# Reading the interface of a minibinder for a head-to-tail stopper

Target sequence, the head-to-tail stopper from Caudoviricetes: MLPSFATQEITVVRPVWTTDARGNRKADYGAGATRVVVPGCSVQPGASPEMVPDGRATVTIRWTVLAPPSVVVEAADAVEYRGRLYKVDGEPLVWDSPTGALDHVALFLIDWK

Starting sequence of the 73-residue minibinder: SEAERLIREAQELLRRLERKVEESGSSKAVRILAAGYASFNFGVQALSEGKYSELGKEFLRHIIYRLRVYLNN

Co-folded model of the target and the binder:
């Protein structure tokens, strides 16, 4: 459970799947997508580490969301925050405390390209 | 104070993680770093509000534990 002063909200957007003209499945995050509001979040700045060695690319995380442990985010879900849609980078990170008192899930939001 | 010690310890672990990220470029390492920054900022905010100072210390102990686990692997 995050502290009571964690009062921000995100929306988890679950796409509907369609098939394009080439037969490929496409995720559609439009009006038909399922939207679930997740209260009790703390939305923090992300991380933008410099790529220095040999051109290996790193991802720039725009926002890091500290969410309640009850949040459900599936592989294709996106997150809407302050009117913008973000892709979720990697799997949600479950940070369990030894006592359970401060359990939370970190979500890593990246720009949609 | 204990709060100051926890802050210094967390900062040192974050600096070690920054170096690991710069060295590897790993996407997983970037995510761990981002989580570390977010948890540190949240913990420091809690410490600064007085009412939540014990919670802030617990949060810093928590991130120190998680960062050590990650850095020792």
């Amino acid at each position: 459970m995050l502290p009571s002063f964690a009062t921000q909200e995100i929306t988890v957007v679950r796409p509907v799947w369609t098939t394009d003209a080439r037969g490929n499945r496409k995720a559609d995050y439009g009006a038909g997508a399922t939207r679930v509001v997740v209260p009790g979040c703390s939305v923090q700045p992300g991380a933008s580490p410099e790529m220095v060695p040999d051109g290996r690319a790193t991802v720039t995380i725009r926002w890091t969301v500290l969410a309640p442990p009850s949040v459900v985010v599936e592989a294709a879900d996106a997150v809407e925050y302050r009117g913008r849609l973000y892709k979720v980078d990697g799997e949600p990170l479950v940070w369990d405390s030894p006592t359970g008192a401060l359990d939370h899930v970190a979500l890593f939001l990246i720009d949609w390209k | 104070s204990e709060a100051e010690r926890l802050i210094r310890e967390a900062q040192e672990l974050l600096r070690r993680l920054e170096r690991k990220v710069e060295e590897s470029g790993s996407s997983k390492a970037v995510r761990i770093l981002a989580a570390g920054y977010a948890s540190f900022n949240f913990g420091v905010q809690a410490l600064s509000e007085g009412k939540y100072s014990e919670l802030g210390k617990e949060f810093l102990r928590h991130i120190i534990y998680r960062l050590r686990v990650y850095l020792n692997n």

The site combines strands and loops. Binder helix 2 lies across target strand residues including Gln44, Leu66, Trp95 and Phe108, and reaches target Phe5. Helix 3 meets target Trp95 and the loop that follows it, while helix 1 approaches target Pro49 and Arg56.

All structures here are modelled, and every verdict on binding is a prediction drawn from them, not a measurement. Each step makes one change to the parent sequence, meaning the best binder so far.

## Step 1: E22L

Binder Glu22, in helix 1, only grazes target Pro53. What happens when it becomes a hydrophobic leucine?

Result: The variant is predicted to bind more weakly and is set aside. Leu22 merely brushes target Pro49, Val52 and Pro53, so it probably stays too exposed to contribute useful packing.

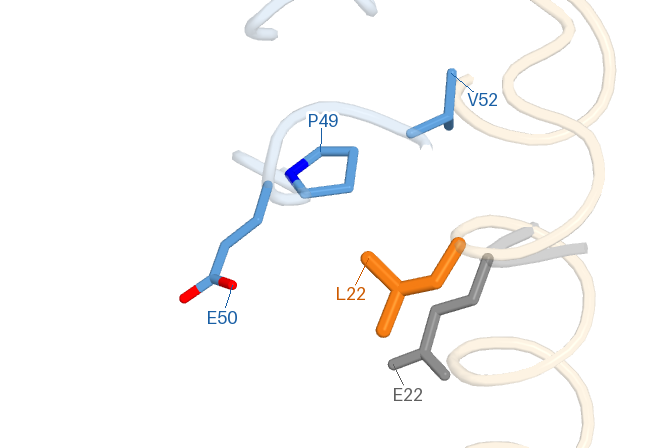
E22L near target Pro49, Glu50 and Val52, with the old side chain in gray, the new one in orange and target residues in blue. Only one of the repeated predictions is pictured each time, with dashes for its possible hydrogen bonds; the text counts only contacts that most of the models share.

## Step 2: E22R

What if the same binder Glu22, at the edge of target Pro53, becomes a long, positive arginine?

Result: Predicted binding is about the same, and the parent sequence stays. Arg22 rests against target Met51 and Pro53, but binder Val21 and Val30 leave target Pro49, which may cancel the gain.

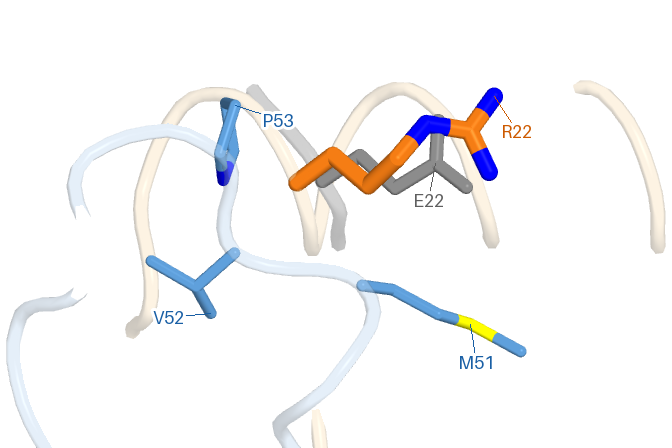
E22R with target Met51, Val52 and Pro53.

## Step 3: S39L

Binder Ser39, in helix 2, makes glancing contact with target Leu66, Trp95 and His104. How does a larger leucine fare?

Result: No real difference in binding is predicted, so serine remains. Leu39 sits against target Leu66 and Trp95, while binder Tyr37 loses target Ala47. Packing seems to be redistributed without being improved.

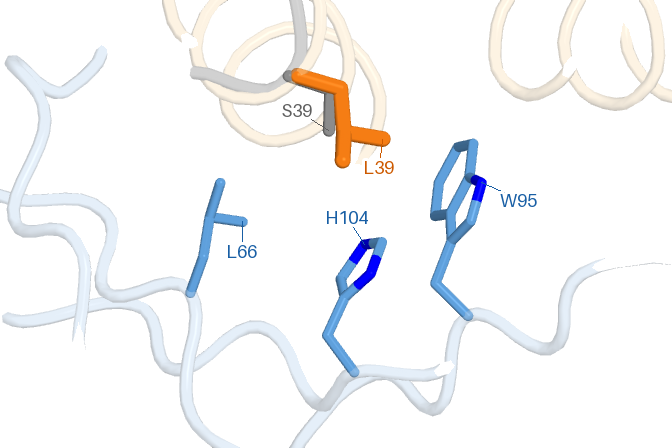
S39L with target Leu66, Trp95 and His104.

## Step 4: E58Y

In helix 3, binder Glu58 just reaches target Leu102. What does a tyrosine do here?

Result: It is predicted to bind about as tightly as the parent sequence and is not kept. Tyr58 lies against target Ser97, Ala101 and Leu102, hydrogen bonding to Ser97 and the Ala101 backbone. The contacts do not explain why this brings no benefit.

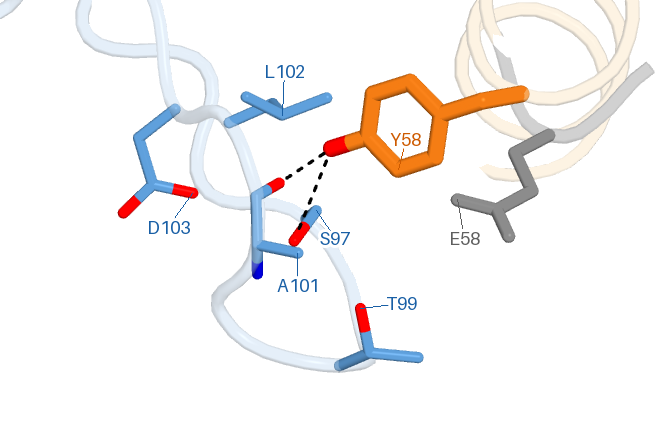
E58Y with target Ser97, Ala101 and Leu102.

## Step 5: A46Y

Binder Ala46, in helix 2, sets its methyl group against target Phe5. What follows when tyrosine takes its place?

Result: The design is predicted to bind more weakly, and alanine stays. Tyr46 touches target Pro3 as well as Phe5, but binder Val21 and Val30 lose target Pro49, and binder Phe42 loses target Ala6. The bulky ring may shift how the whole binder sits.

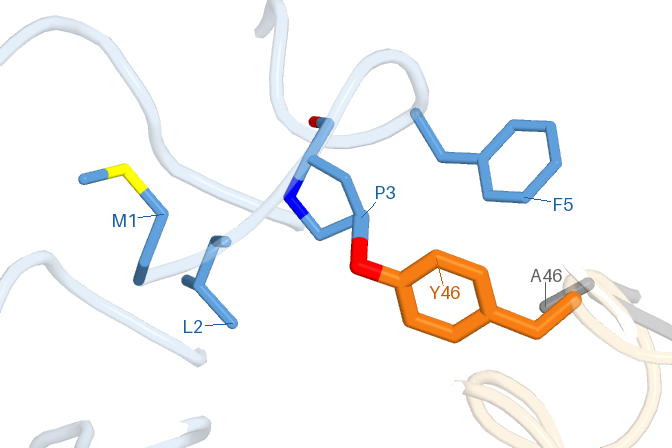
A46Y with target Met1, Leu2, Pro3 and Phe5.

## Step 6: S24T

Binder Ser24, in helix 1, hydrogen bonds through its backbone to target Arg56. Does a threonine alter the picture?

Result: Expected binding is essentially unchanged, and the parent sequence stands. Thr24 makes the same bond, plausibly because a backbone interaction depends little on an extra side-chain methyl group.

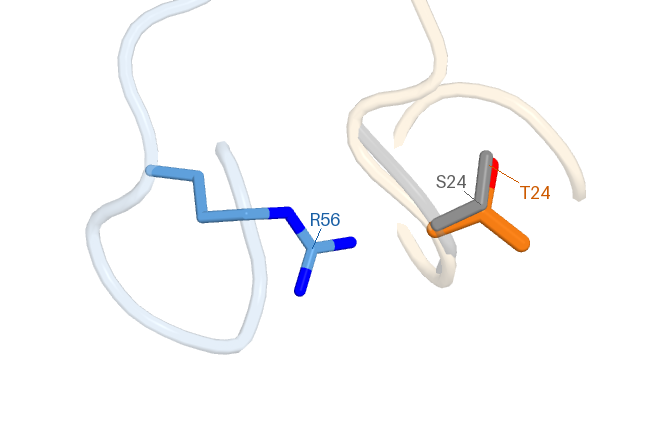
S24T beside target Arg56.

## Step 7: V30Q

Binder Val30, in helix 2, nestles against target Pro49 and Ile61. How does a polar glutamine compare?

Result: The two come out about level in predicted binding, so valine is retained. Gln30 touches target Thr58 and hydrogen bonds to the backbone of target Val59, while binder Arg31 and Ala34 lose target Ile61. The new bond may offset the lost packing.

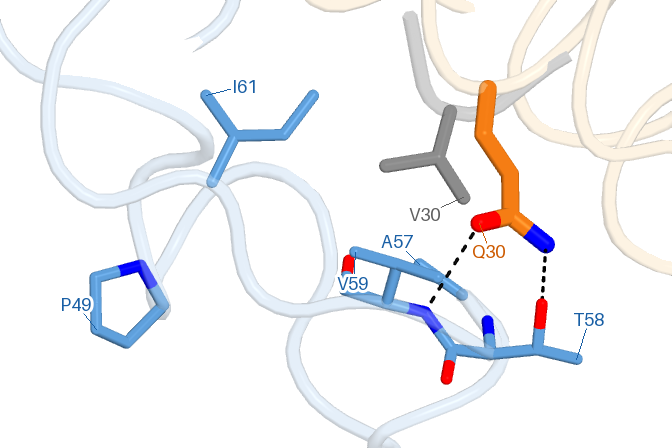
V30Q with target Pro49, Thr58, Val59 and Ile61.

## Step 8: S27W

Binder Ser27, in helix 2, has only faint contact with target Val59. What is the effect of a large tryptophan?

Result: Predicted binding hardly moves, and the change is not adopted. Trp27 spreads over target Arg56, Val59, Ile61 and Asp89, with a hydrogen bond to Asp89. However, binder Val30 and Arg31 lose packing on that same patch, so the ring appears to displace its neighbours.

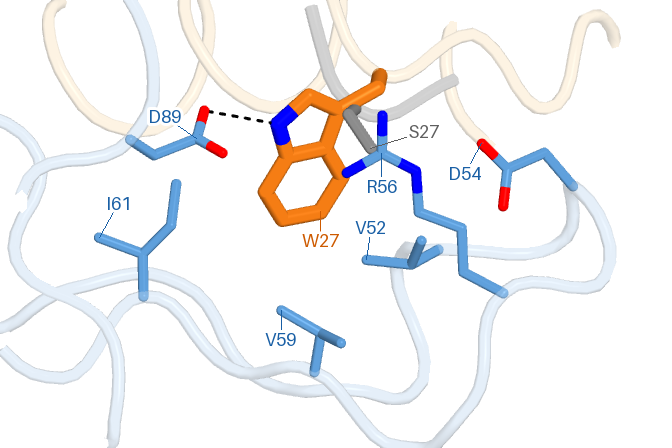
S27W with target Arg56, Val59, Ile61 and Asp89.

## Step 9: F59P

Binder Phe59, in helix 3, leans on target Leu102 and His104. What happens with proline in this position?

Result: The proline variant is predicted to bind more weakly and is dropped. Pro59 keeps target Leu102 but not His104, and binder Ala35 loses target Trp95. The missing ring is one likely cause. Proline, which lacks a backbone NH, may also distort the helix.

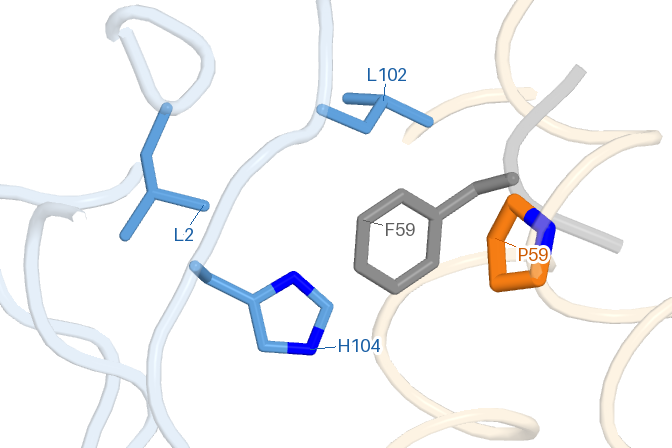
F59P with target Leu2, Leu102 and His104.

## Step 10: R31W

Binder Arg31, in helix 2, forms a salt bridge with target Asp89 and lies along target Ile61, Gly90 and Phe108. How does tryptophan perform in its place?

Result: This design is predicted to bind far more weakly, so arginine stays. No reliable model of the complex emerges, leaving the new contacts unknown. Tryptophan cannot form the salt bridge, and its rigid ring may fit poorly where a flexible chain lay.

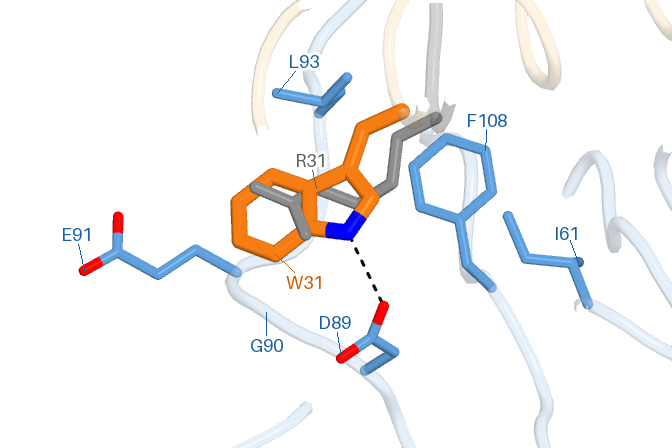
R31W with target Ile61, Asp89, Gly90 and Phe108.

## Step 11: F42V

Binder Phe42, in helix 2, contacts target Pro3, Phe5, Ala6, Ser42 and Leu66. What comes of a smaller valine?

Result: The variant is predicted to bind more tightly and becomes the parent sequence. Val42 keeps target Pro3, Phe5 and Leu66 and adds target Gln44, to which binder Asn41 now hydrogen bonds. A compact side chain may let helix 2 settle better against the strands.

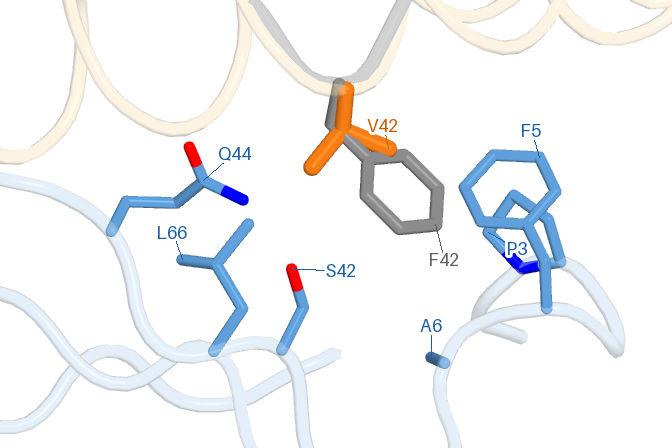
F42V with target Pro3, Phe5, Ala6, Ser42, Gln44 and Leu66.

## Step 12: V42L

Binder Val42 now sits among target Pro3, Phe5, Gln44 and Leu66. What does leucine, one carbon larger, do?

Result: With leucine the binder is predicted to bind more weakly, and valine remains. Leu42 meets target Pro3, Phe5 and Ser42 but misses Gln44 and Leu66. This suggests that shape matters here as well as hydrophobicity.

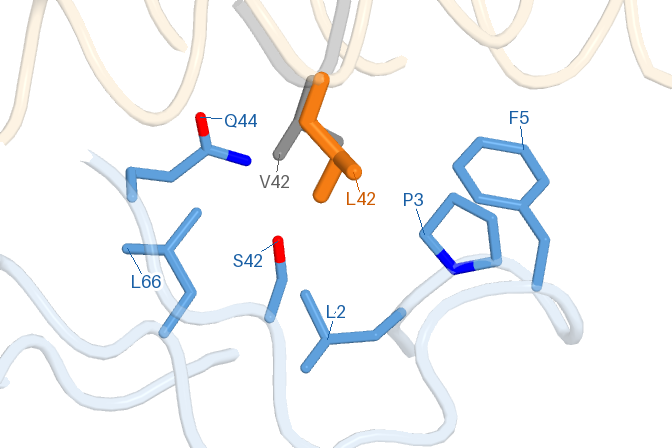
V42L with target Pro3, Phe5, Ser42, Gln44 and Leu66.

## Step 13: R31D

Binder Arg31 still pairs with target Asp89 and touches target Ile61, Gly90 and Phe108. What if it becomes aspartate?

Result: The variant is predicted to bind much more weakly and is discarded. Asp31 retains target Phe108 but puts a negative charge near target Asp89, and binder Val30 and Ala34 lose target Ile61. Together with R31W, this points to a need for arginine's positive charge and flexible reach.

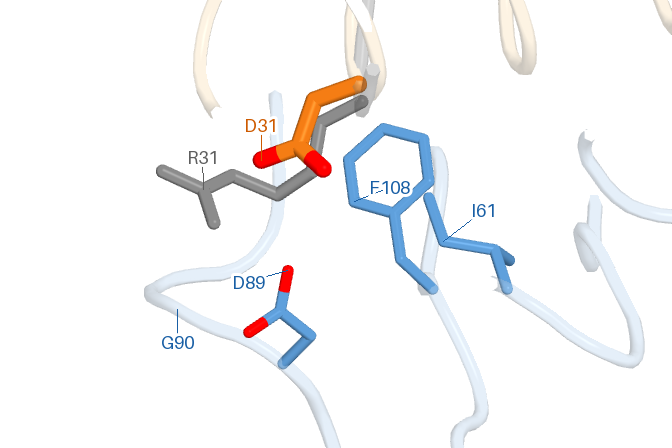
R31D with target Ile61, Asp89, Gly90 and Phe108.

## Step 14: H62M

Binder His62, in helix 3, touches target Trp95, Ser97 and Leu102 and hydrogen bonds to the backbone of target Asp96. How does methionine compare?

Result: The methionine design is predicted to bind more tightly, and the parent sequence now carries F42V and H62M. Met62 fits against target Trp95, Asp96, Ser97 and Leu102. Binder Ser39 gains a hydrogen bond to target Trp95, and binder Glu58 and Tyr65 reach target Ala101 and Pro98, respectively.

A slim, flexible chain probably follows this loop better, enough to outweigh losing the histidine's hydrogen bond and the one from binder Asn41 to target Gln44.

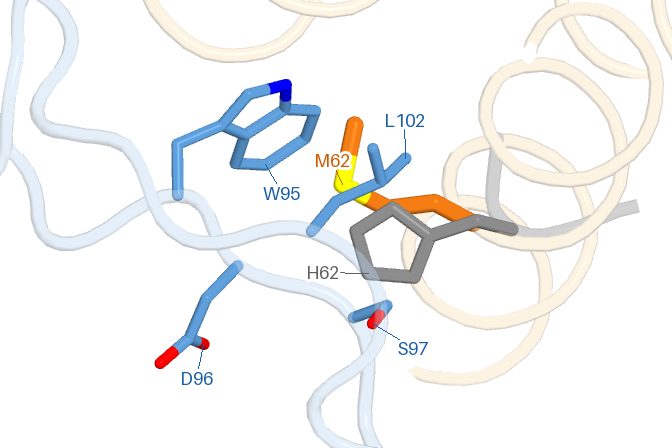
H62M with target Trp95, Asp96, Ser97 and Leu102.

## Step 15: V42F

With Met62 in the binder, its Val42 touches target Phe5 and Gln44. What happens when the original phenylalanine returns?

Result: The reverted design is predicted to bind more weakly, so valine is kept. Phe42 contacts target Phe5, Ala6, Ser42 and Leu66, but not Gln44. Of the residues tried here, only valine rests on target Gln44, which may be part of its advantage.

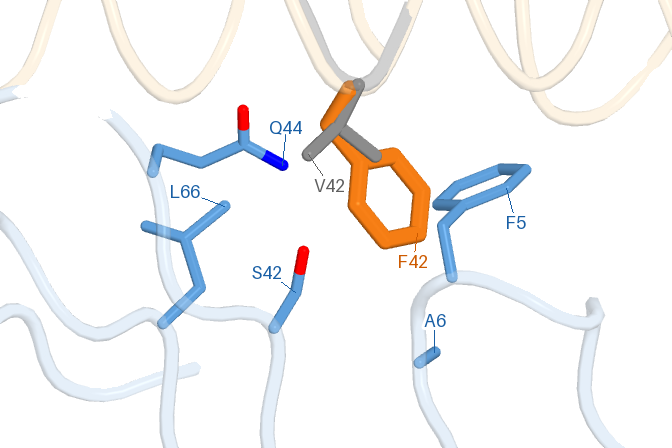
V42F with target Phe5, Ala6, Ser42, Gln44 and Leu66.

## Step 16: R66T

Binder Arg66, in helix 3, lies on target Trp95, forms a salt bridge with target Asp96 and hydrogen bonds to that residue's backbone. What does a short, polar threonine do?

Result: It is predicted to bind far more weakly, and the parent sequence stands. Thr66 still touches target Trp95, but the bonds to Asp96 are gone, a likely cause of the drop. Binder Met62 also loses target Asp96, and binder Ser39 its hydrogen bond to target Trp95.

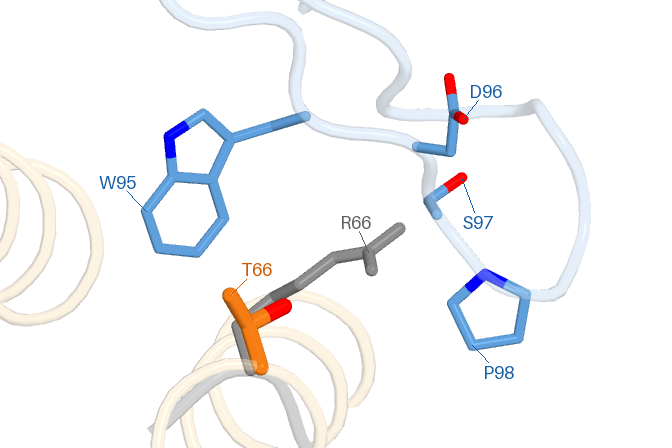
R66T with target Trp95, Asp96, Ser97 and Pro98.

## Step 17: R66L

How does a hydrophobic leucine fare in place of binder Arg66, which spans target Trp95 and Asp96?

Result: The variant is predicted to bind more weakly and is not kept. The leucine holds target Trp95 but gives up the same interactions as threonine. Its smaller penalty might reflect a better hydrophobic match to the tryptophan ring, though neither replacement can pair with target Asp96.

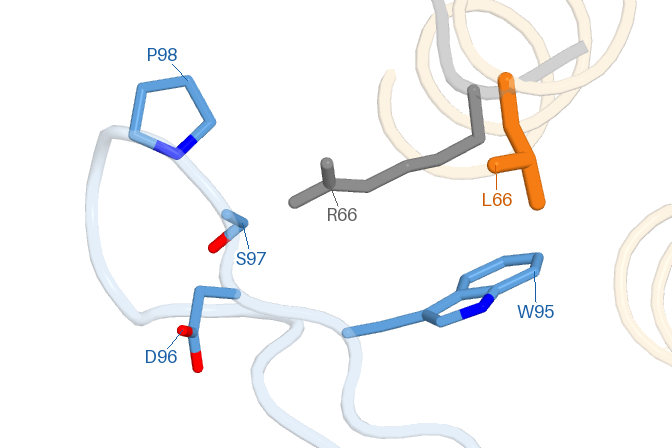
R66L with target Trp95, Asp96, Ser97 and Pro98.

## Step 18: V30Q

In the current parent sequence, binder Val30 rests on target Val59 and Ile61. What does glutamine do in this setting?

Result: Once again predicted binding is about equal, and valine stays. Gln30 hydrogen bonds to the backbone of target Val59, while binder Arg31 and Ala34 lose target Ile61. This looks like the same exchange of packing for a polar bond seen in step 7.

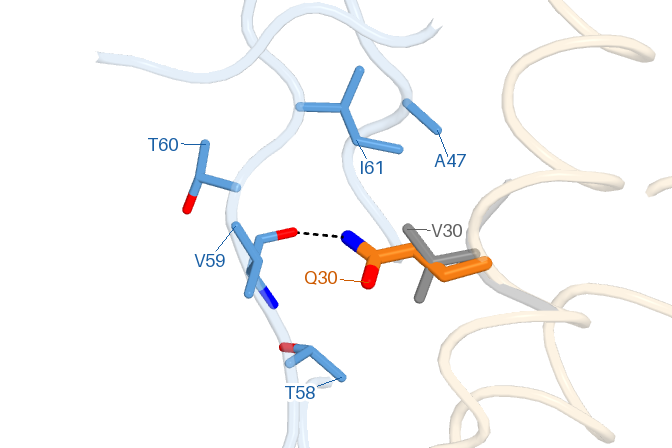
V30Q with target Ala47, Thr58, Val59 and Ile61.

## Step 19: M62W

Binder Met62 lies against target Trp95, Asp96, Ser97 and Leu102. What follows from a tryptophan here?

Result: The design is predicted to bind much more weakly, so methionine remains. Trp62 adds target Pro98 and His104 but leaves Leu102. Hydrogen bonds are lost from binder Ser39 to target Trp95 and from binder Arg66 to the target Asp96 backbone. The large ring probably pushes these neighbours out of position.

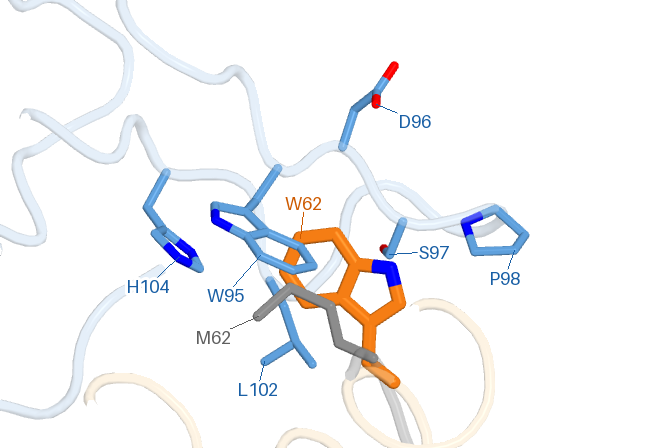
M62W with target Trp95, Asp96, Ser97, Pro98, Leu102 and His104.

## The resulting design

The best design overall carries F42V and H62M and is predicted to bind far more tightly than the starting sequence. Its interface is modelled with confidence.

Final binder sequence: SEAERLIREAQELLRRLERKVEESGSSKAVRILAAGYASFNVGVQALSEGKYSELGKEFLRMIIYRLRVYLNN

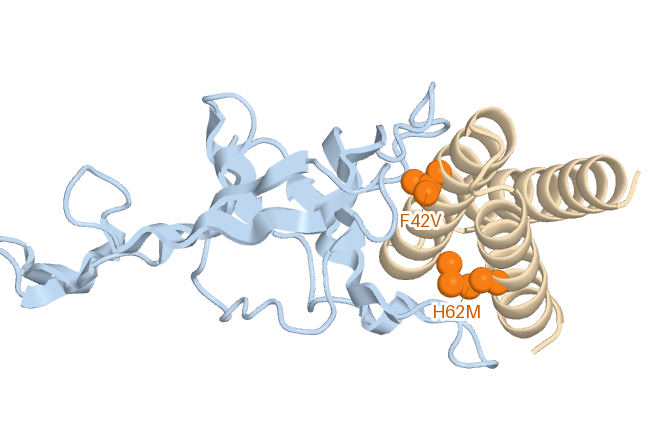
The whole final complex, with the target in pale blue, the binder in pale orange and the side chains changed by F42V and H62M as orange spheres.

## What this target wants from a binder

The predictions favor arginines at binder positions 31 and 66, each combining a salt bridge with packing. Arg31 pairs with target Asp89 beside Ile61 and Phe108, and Arg66 pairs with target Asp96 beside Trp95. They also favor hydrophobic side chains of fitting shape: a compact valine at binder position 42, against target Phe5 and Gln44, and a flexible methionine at binder position 62, between target Trp95 and Leu102.

In support, the models prefer a small residue at binder position 46 and phenylalanine over proline at 59. Binder Ala34, Ala35 and Ala38 lie against the strands, though no step tests them. Binder positions 24, 27, 30, 39 and 58 accept the replacements tried without a predicted gain, even where new contacts appear.

The predictions argue against removing either arginine, placing negative charge beside target Asp89, exposing a leucine at binder position 22, or putting leucine at 42 or large rings at 42, 46 and 62. They favor side chains that fit their own patch while letting the rest of the binder sit well on the target.